Reading the interface of a RecX minibinder

The starting design was an 89-residue minibinder with four helices and a long loop, set against the regulatory protein RecX from Megasphaera, possibly just one domain of it. All structures and effects described here came from computational prediction of the interface, not from measurement.

Target sequence: MINKEVYGKALRYLQVRFLSEGELVQKLNRYGAVEGDIAAVINKLKQERFIDDQRLALAVAEQYMKKKQYGRLYIVHKLKRRYLPIPSILSSLNERDIACQLVKKKFLQDDVDKKKIARYLTNRGFSVSIISEILHEYLY

Starting binder sequence: DDDEEEERAFLRRLARRSRRLGLSDEPGSPSYRLLRAIMSFFGLSAAKASRLMALGPDGLELYDDDDEEAEAEEEARERAVDNFDWDDD

A model of the two together, with the target as the first chain:
């Protein structure tokens, strides 16, 4: 049987933000709902497709990829913090092109400092291999 | 009659918004279906549901939960939704 107060509260949380299962469980725990009631409500919301971690992860990943501001590691971190799976579409992220464009816009040609470039790209979640490629290109 | 027309217009806007969010663009999409479920569960009119929609996200928000301003804004929206006139239509 579904606890109507817990279900209604879950609907209110979902109205505020698109949530993962893990995020919604955390909010209902803080609300004070009983573990059994939370489990039942979560199962019902999944059956109704009001929460769907695979779809949410894909949408979130696609939005980060579209910004062309981040490497793969950054996006993985953001997904993990929201208890989301890592969608396979991330493997298609053109990290090299994004990193290259970011460096061109951020650093003047005569202001090339390998340490600054490496730190900048690391902070944005680019892989070591991509960073190495970019630094090699700037040397030559 | 006027309420029926307003509800249809509201539902069309909601369906378009659901498409923009990158979700299914059918009336059964999560955003559209979620608000319909809320209307049914709480007994909200289309006018009230339209006001409730203004309290929700305008898109898929990418802000980091570590951002204090984003957390404060989310908490403020949660309070606004909790204080919304859910009863006595």
């Amino acid at each position: 049987m579904i606890n109507k107060e817990v279900y209604g509260k879950a609907l209110r949380y979902l109205q505020v933000r698109f949530l993962s299962e893990g995020e919604l469980v955390q909010k209902l725990n803080r609300y004070g709902a009983v573990e059994g009631d939370i489990a039942a409500v979560i199962n019902k919301l999944k059956q109704e497709r009001f929460i769907d971690d695979q779809r949410l992860a894909l949408a979130v990943a696609e939005q980060y990829m579209k910004k062309k501001q981040y490497g793969r590691l950054y996006i993985v971190h953001k997904l993990k913090r929201r208890y989301l799976p890592i969608p396979s579409i991330l493997s298609s992220l053109n990290e090299r092109d994004i990193a290259c464009q970011l460096v061109k816009k951020k650093f003047l040609q005569d202001d090339v400092d390998k340490k600054k470039i490496a730190r900048y790209l690391t902070n944005r979640g680019f892989s070591v291999s991509i960073i190495s490629e970019i630094l090699h290109e700037y040397l030559y | 009659d006027d309420d029926e027309e307003e509800e249809r217009a509201f539902l069309r806007r909601l369906a378009r918004r659901s498409r923009r969010l990158g979700l299914s663009d059918e009336p059964g999409s999560p955003s559209y279906r979620l608000l319909r479920a809320i209307m049914s569960f709480f007994g909200l009119s289309a006018a009230k549901a339209s006001r409730l929609m203004a309290l929700g996200p305008d898109g898929l928000e990418l802000y980091d939960d570590d951002d204090e301003e984003a957390e404060a804004e989310e908490e403020a929206r949660e309070r606004a939704v909790d204080n919304f006139d859910w009863d006595d239509d």

The binder's second helix lay across the target's Leu11, Leu14 and Phe50. The long loop passed the target's Phe18 and reached Lys78 and Arg81, while the fourth helix offered acidic side chains to target Lys9, Arg12, Arg17 and Lys27. Each new design made two swaps in the incumbent, the best design so far, and was compared with it. Swaps always name binder residues, and the partners they touch belong to the target.

The first design made Leu34Val in the second helix and Leu52Thr in the third. Leu34 had rested on target Leu14 and Phe50, and Leu52 on Gln15. By the model, it was far less likely to bind. No reliable pose emerged, so the new contacts were unknown. Shorter, beta-branched side chains may have weakened both packing and helices.

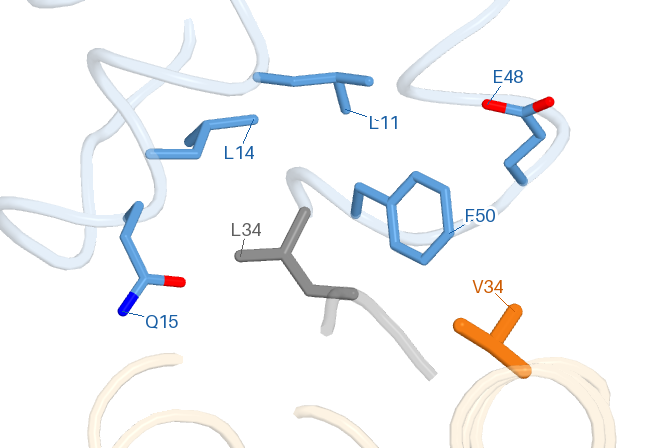
Leu34Val laid onto the earlier pose, with the old side chain gray, the new one orange, and target Leu11, Leu14 and Phe50 blue. In every panel, a dashed line is a polar contact in that particular model; the description keeps to bonds found in a majority of the models.

Pro27Met and Pro30Arg came next, both in the second helix. Pro27 had no stable partner, and Pro30 lay against target Arg55. Predicted affinity was higher, and this became the incumbent. Both new side chains reached target Phe18, and Arg30 hydrogen-bonded to the Phe50 backbone. Longer reach probably helped, as may removing prolines from a helix.

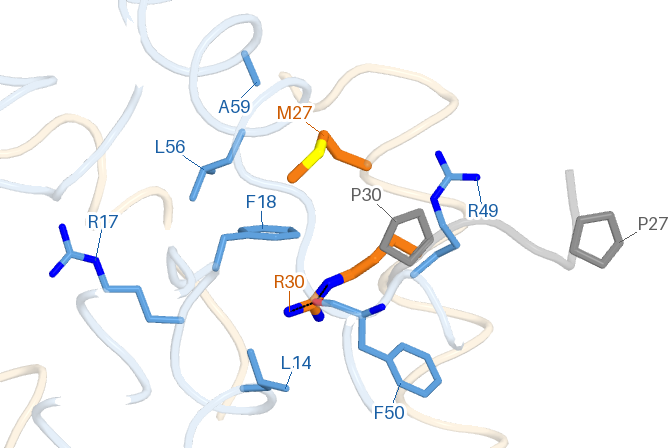
Pro30Arg and Pro27Met with target Leu14, Phe18 and Phe50.

Leu34Tyr and Ala37Val enlarged two second-helix residues that sat on target Phe50, with Leu34 also touching Leu14. The model rated this design less likely to bind. Val37 kept its partner and Tyr34 added hydrogen bonds to the target backbone at Leu11 and Gln15, but binder Ile38 lost Gln15. The extra bulk may have crowded a snug patch.

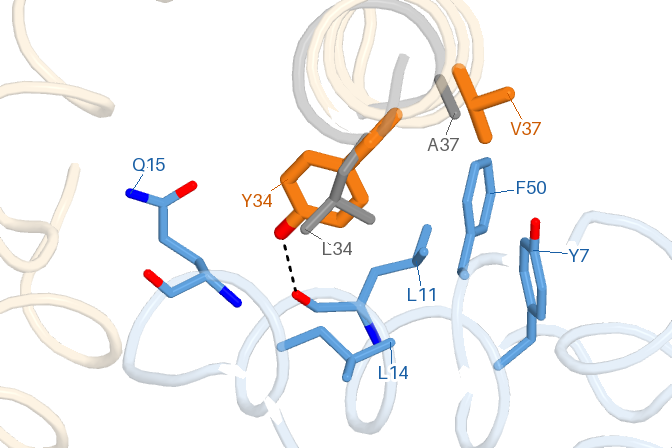
Leu34Tyr and Ala37Val with target Leu11, Leu14, Gln15 and Phe50.

Leu23Met and Glu61Gln altered loop residues that only grazed the target, at Gln63 and at Arg17 and Phe18 respectively. Predicted affinity was essentially unchanged, so the incumbent stayed. Met23 remained peripheral, while Gln61 leaned on Arg17 and formed a backbone hydrogen bond with Phe18, a bond that needs no particular side chain.

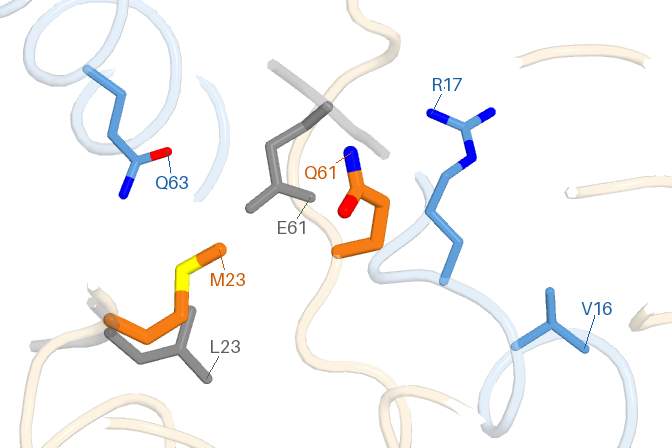
Glu61Gln and Leu23Met with target Val16, Arg17 and Gln63, the old binder laid onto the new pose.

Asp58Phe and Asp65Pro removed two acids from the long loop. Asp58 had no lasting contact, and Asp65 brushed target Arg81. This design was more likely to bind, by the model, and took over as incumbent. Phe58 made a backbone hydrogen bond with target Val16, and Pro65 settled against Lys78, Arg81 and Arg82. The loop may have gained a better-fitting shape.

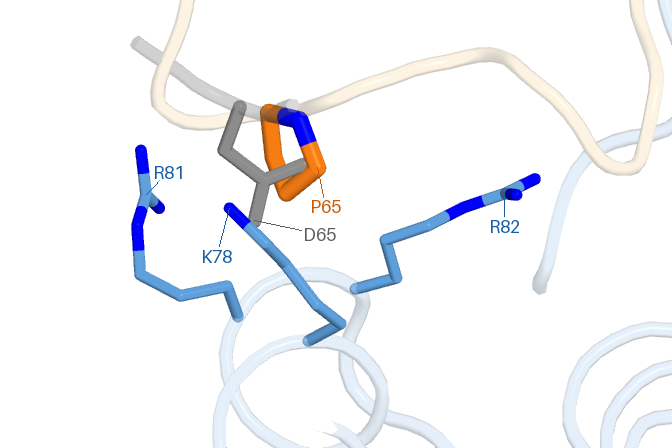
Asp65Pro with target Lys78, Arg81 and Arg82.

Pro57Glu and Pro65Glu put acids into that loop. Pro57 had skimmed target residues 15 to 18, while Pro65 held its three basic partners. Predicted affinity fell. Glu57 only grazed Gln15, and Glu65 found no steady partner despite the positive charges on this side of the target. Loop shape seemed to matter more here than charge.

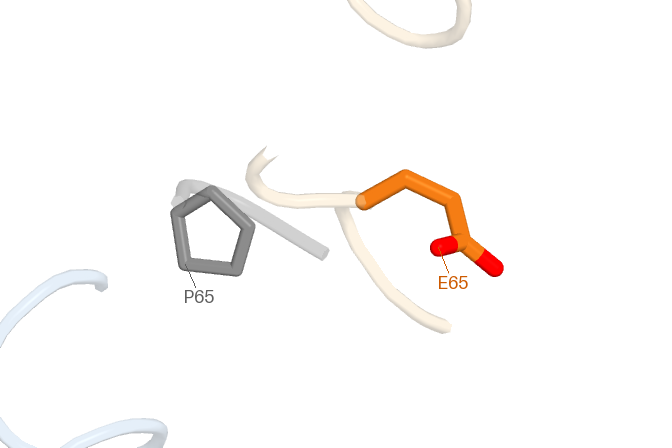
Pro65Glu, the old binder laid onto the new pose, with no target residue close enough to draw.

Phe42Thr replaced a second-helix ring lying on target Gly8, Leu11 and Arg12, and Glu61Trp replaced a loop residue now touching target Gln63. Binding became less likely, by the model. Trp61 reached Phe18, but Thr42 lost hold of the target. A glycine leaves room on a helix surface that threonine was probably too small to fill.

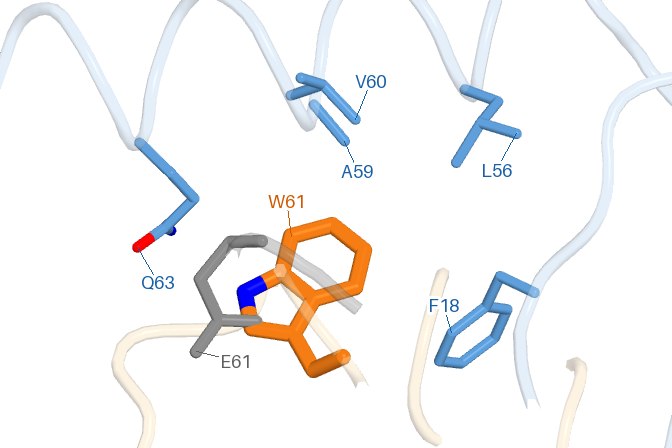
Glu61Trp with target Phe18, Val60 and Gln63, the old binder laid onto the new pose.

Tyr63Gln changed a loop residue resting on target Arg17 and Arg82, while Glu68Pro changed a fourth-helix residue with no regular partner. The result had higher predicted affinity and became the incumbent. The binder's Gln63 hydrogen-bonded to the target's Gln63 and Tyr64, and Pro68 stayed off the interface. An amide plausibly suited these polar partners, though proline may also have steadied the nearby loop.

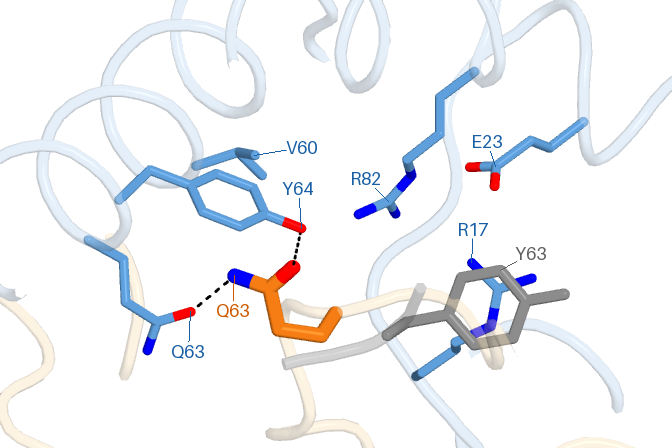
Tyr63Gln with target Arg17, Gln63, Tyr64 and Arg82.

In Pro57Leu and Glu69Ala, the loop proline had just brushed target Gln15, and the fourth-helix glutamate had no stable contact. The model made this design less likely to bind. Neither replacement gained a partner, so direct contacts did not explain the drop. As with Pro57Glu, losing proline may have loosened the loop.

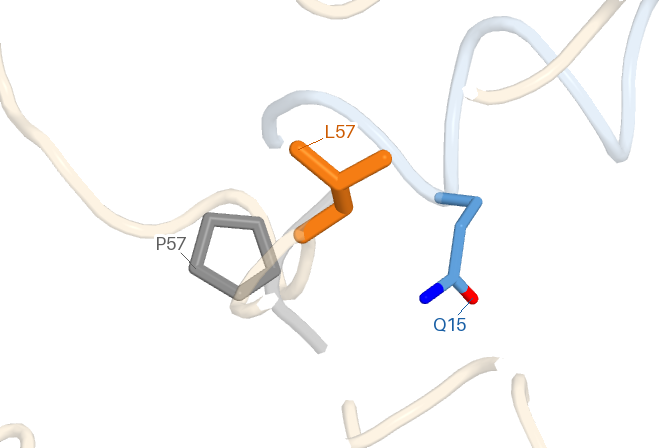
Pro57Leu with target Gln15.

Arg19Glu reversed a first-helix charge away from the interface, and Gly56Ser added a side chain where the third helix grazed target Gln15 and Val16. Predicted affinity was lower. Glu19 found no partner, and although the Ser56 backbone hydrogen-bonded to Gln15, binder Arg30 lost its bond to Phe50. Glycine may have allowed a turn that serine strained.

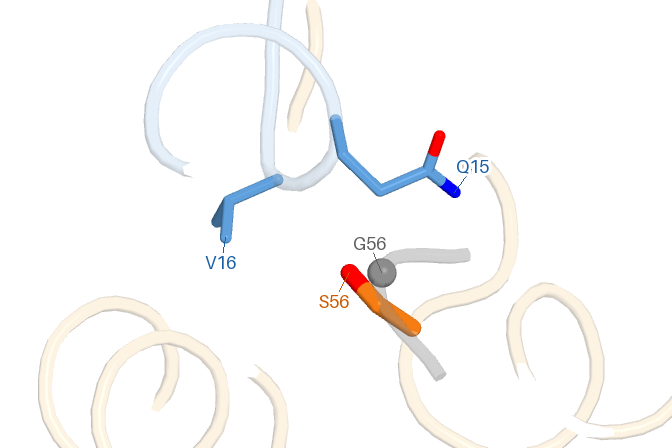
Gly56Ser with target Gln15 and Val16.

Met27Lys was paired with Gly56Asn. Met27 had covered target Phe18, Arg55 and Leu56, while Gly56 lay lightly by Gln15 and Val16. Against the incumbent, predicted affinity dropped. Lys27 of the binder merely brushed Ala59. Asn56 engaged Gln15 and Val16, but binder Gly59 and Glu61 lost backbone bonds to the target. Either a disturbed turn or a positive charge near Arg55 could have been responsible.

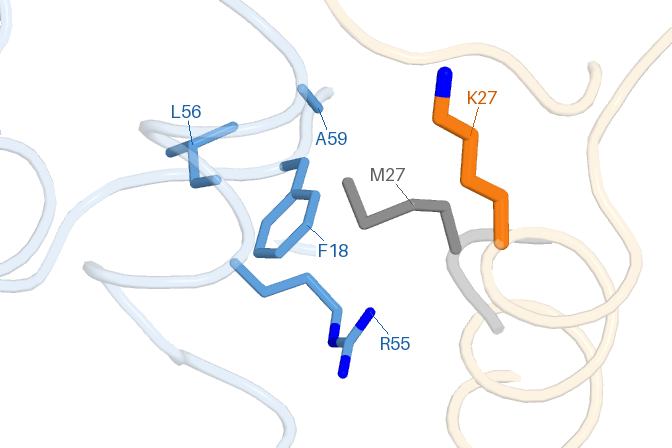
Met27Lys with target Phe18, Arg55, Leu56 and Ala59.

Arg30Lys and Leu34Tyr both fell in the second helix. Arg30 had bonded to the target backbone at Leu14 and Phe50 and leaned on Phe18 and Phe50, while Leu34 touched Leu14, Gln15 and Phe50. This design was much less likely to bind, by the model. The pose shifted, leaving Lys30 with only Phe18 and Tyr34 with only Phe50. Lysine kept the charge but lacked the broad guanidinium group that probably bridged the two backbone sites, and tyrosine again may have fitted poorly.

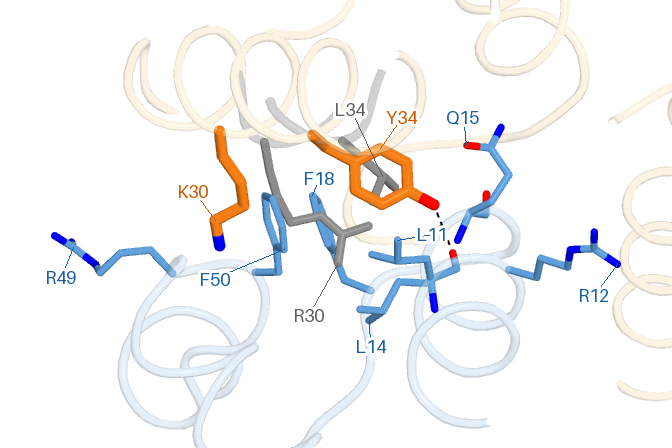
Arg30Lys and Leu34Tyr with target Leu14, Gln15, Phe18 and Phe50.

Leu60Met changed a loop residue scarcely touching target Phe18, and Glu74Arg reversed a fourth-helix charge that formed salt bridges with target Arg17 and Lys27. Predicted affinity fell sharply. Met60 stayed marginal, while Arg74 lost both bridges and sat beside Arg17, suggesting that repulsion had replaced attraction.

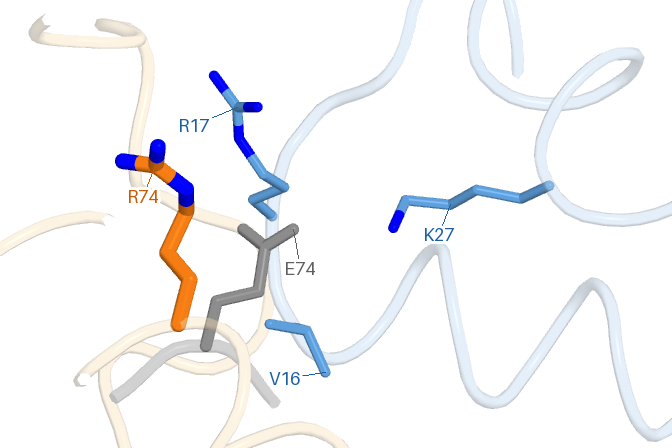
Glu74Arg with target Val16, Arg17 and Lys27.

Phe42Thr and Glu74Ala trimmed the ring on target Gly8 and Leu11 and the acid between target Arg17 and Lys27. The model judged binding far less likely. Thr42 again had no steady partner, and Ala74 only grazed Val16. No like charge was introduced, so lost packing and salt bridges appeared to be enough.

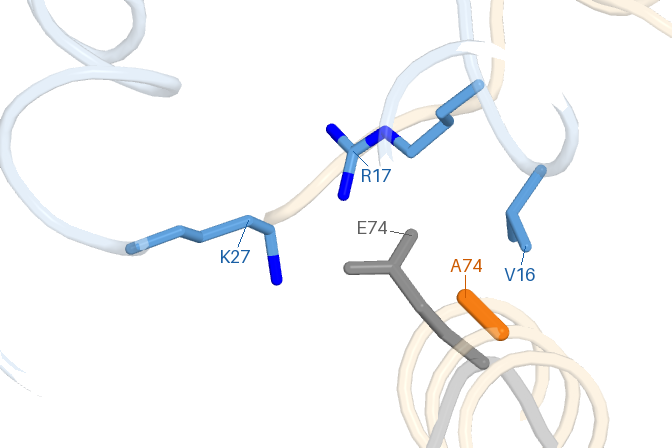
Glu74Ala with target Val16, Arg17 and Lys27.

Arg33Gln and Asp82Asn neutralized charges in the second and fourth helices. Arg33 had bonded to the target backbone at Glu48 and Arg49 and lain on Phe50, while Asp82 paired with Lys9 and Arg12. Predicted affinity was much lower. The model found no dependable pose, perhaps because two separate anchors had weakened at once.

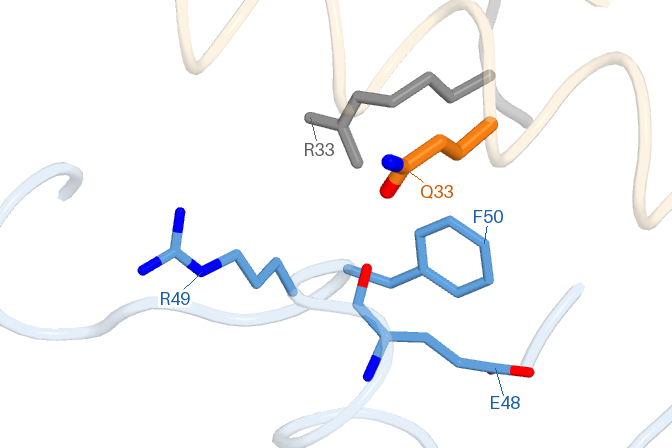
Arg33Gln with target Glu48, Arg49 and Phe50.

Met27Val shortened the side chain over target Phe18, Arg55 and Leu56, and Met53Gln changed a third-helix residue skimming Gln15. This design was about as likely to bind, by the model, and was not kept. Val27 lost those contacts and Gln53 stayed marginal. Methionine's packing therefore seemed dispensable, perhaps offset by binder Leu34 reaching Phe18.

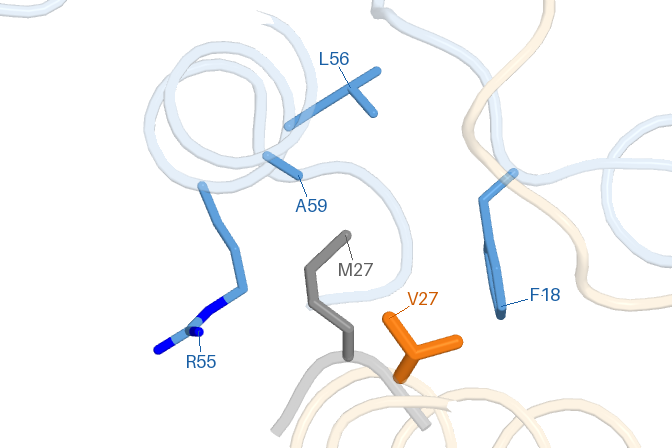
Met27Val with target Phe18, Arg55, Leu56 and Ala59.

Glu74Asp and Val81Ser shortened two fourth-helix residues, the acid bridging target Arg17 and Lys27 and a valine resting on Arg12 and Gln15. A large fall in predicted affinity followed. Asp74 kept Arg17 but lost Lys27, and Ser81 traded packing for a hydrogen bond to Gln15. Glutamate's length probably mattered as well as its charge, though the serine could share the blame.

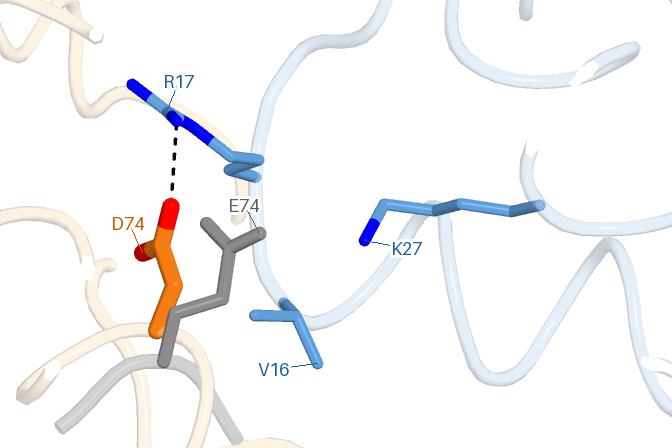
Glu74Asp with target Val16, Arg17 and Lys27.

Glu26Lys reversed a second-helix acid that paired with target Arg49 and touched Arg55. Gln63Leu replaced the loop amide bonded to the target's Gln63 and Tyr64. By the model, the design was less likely to bind. Lys26 made only a backbone bond to Arg55, and Leu63 lay on Arg17 instead. Each swap gave up polar pairing, a plausible source of the loss.

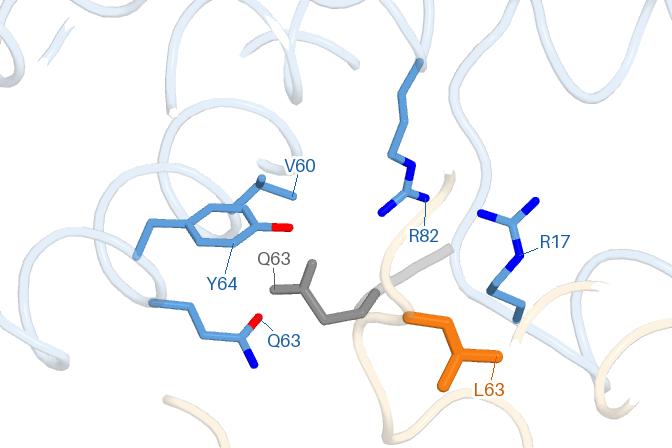
Gln63Leu with target Arg17, Gln63 and Tyr64.

The best design overall carried Pro27Met, Pro30Arg, Asp58Phe, Tyr63Gln, Asp65Pro and Glu68Pro. Its modelled interface was confident, and its predicted affinity was far higher than at the start.

Final binder sequence: DDDEEEERAFLRRLARRSRRLGLSDEMGSRSYRLLRAIMSFFGLSAAKASRLMALGPFGLELQDPDDPEAEAEEEARERAVDNFDWDDD

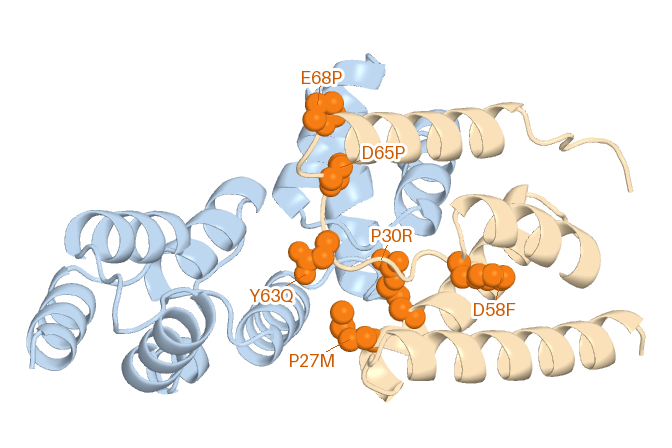
The final complex, with the target pale blue, the binder pale orange and the changed side chains as orange spheres.

Since swaps came in pairs, each preference remained an inference. The predictions favored a binder that covered the target's Gly8, Leu11, Leu14 and Phe50 with well-fitted hydrophobic side chains, notably leucine at binder position 34 and phenylalanine at 42. They favored arginines at 30 and 33 to bond to the target backbone around Phe50. The basic face called for acids, above all glutamate at 74 spanning target Arg17 and Lys27, with support from Asp82 and perhaps Glu26. In and around the long loop, the predictions favored Gly56, prolines at 57 and 65, and an amide at 63 facing target Gln63 and Tyr64.

They disfavored resizing Leu34, shrinking Phe42, shortening or neutralizing the charged anchors, and placing positive charges beside the target's own. Extra hydrogen bonds alone did not ensure higher predicted affinity, and new contacts served best when the existing anchors stayed in place.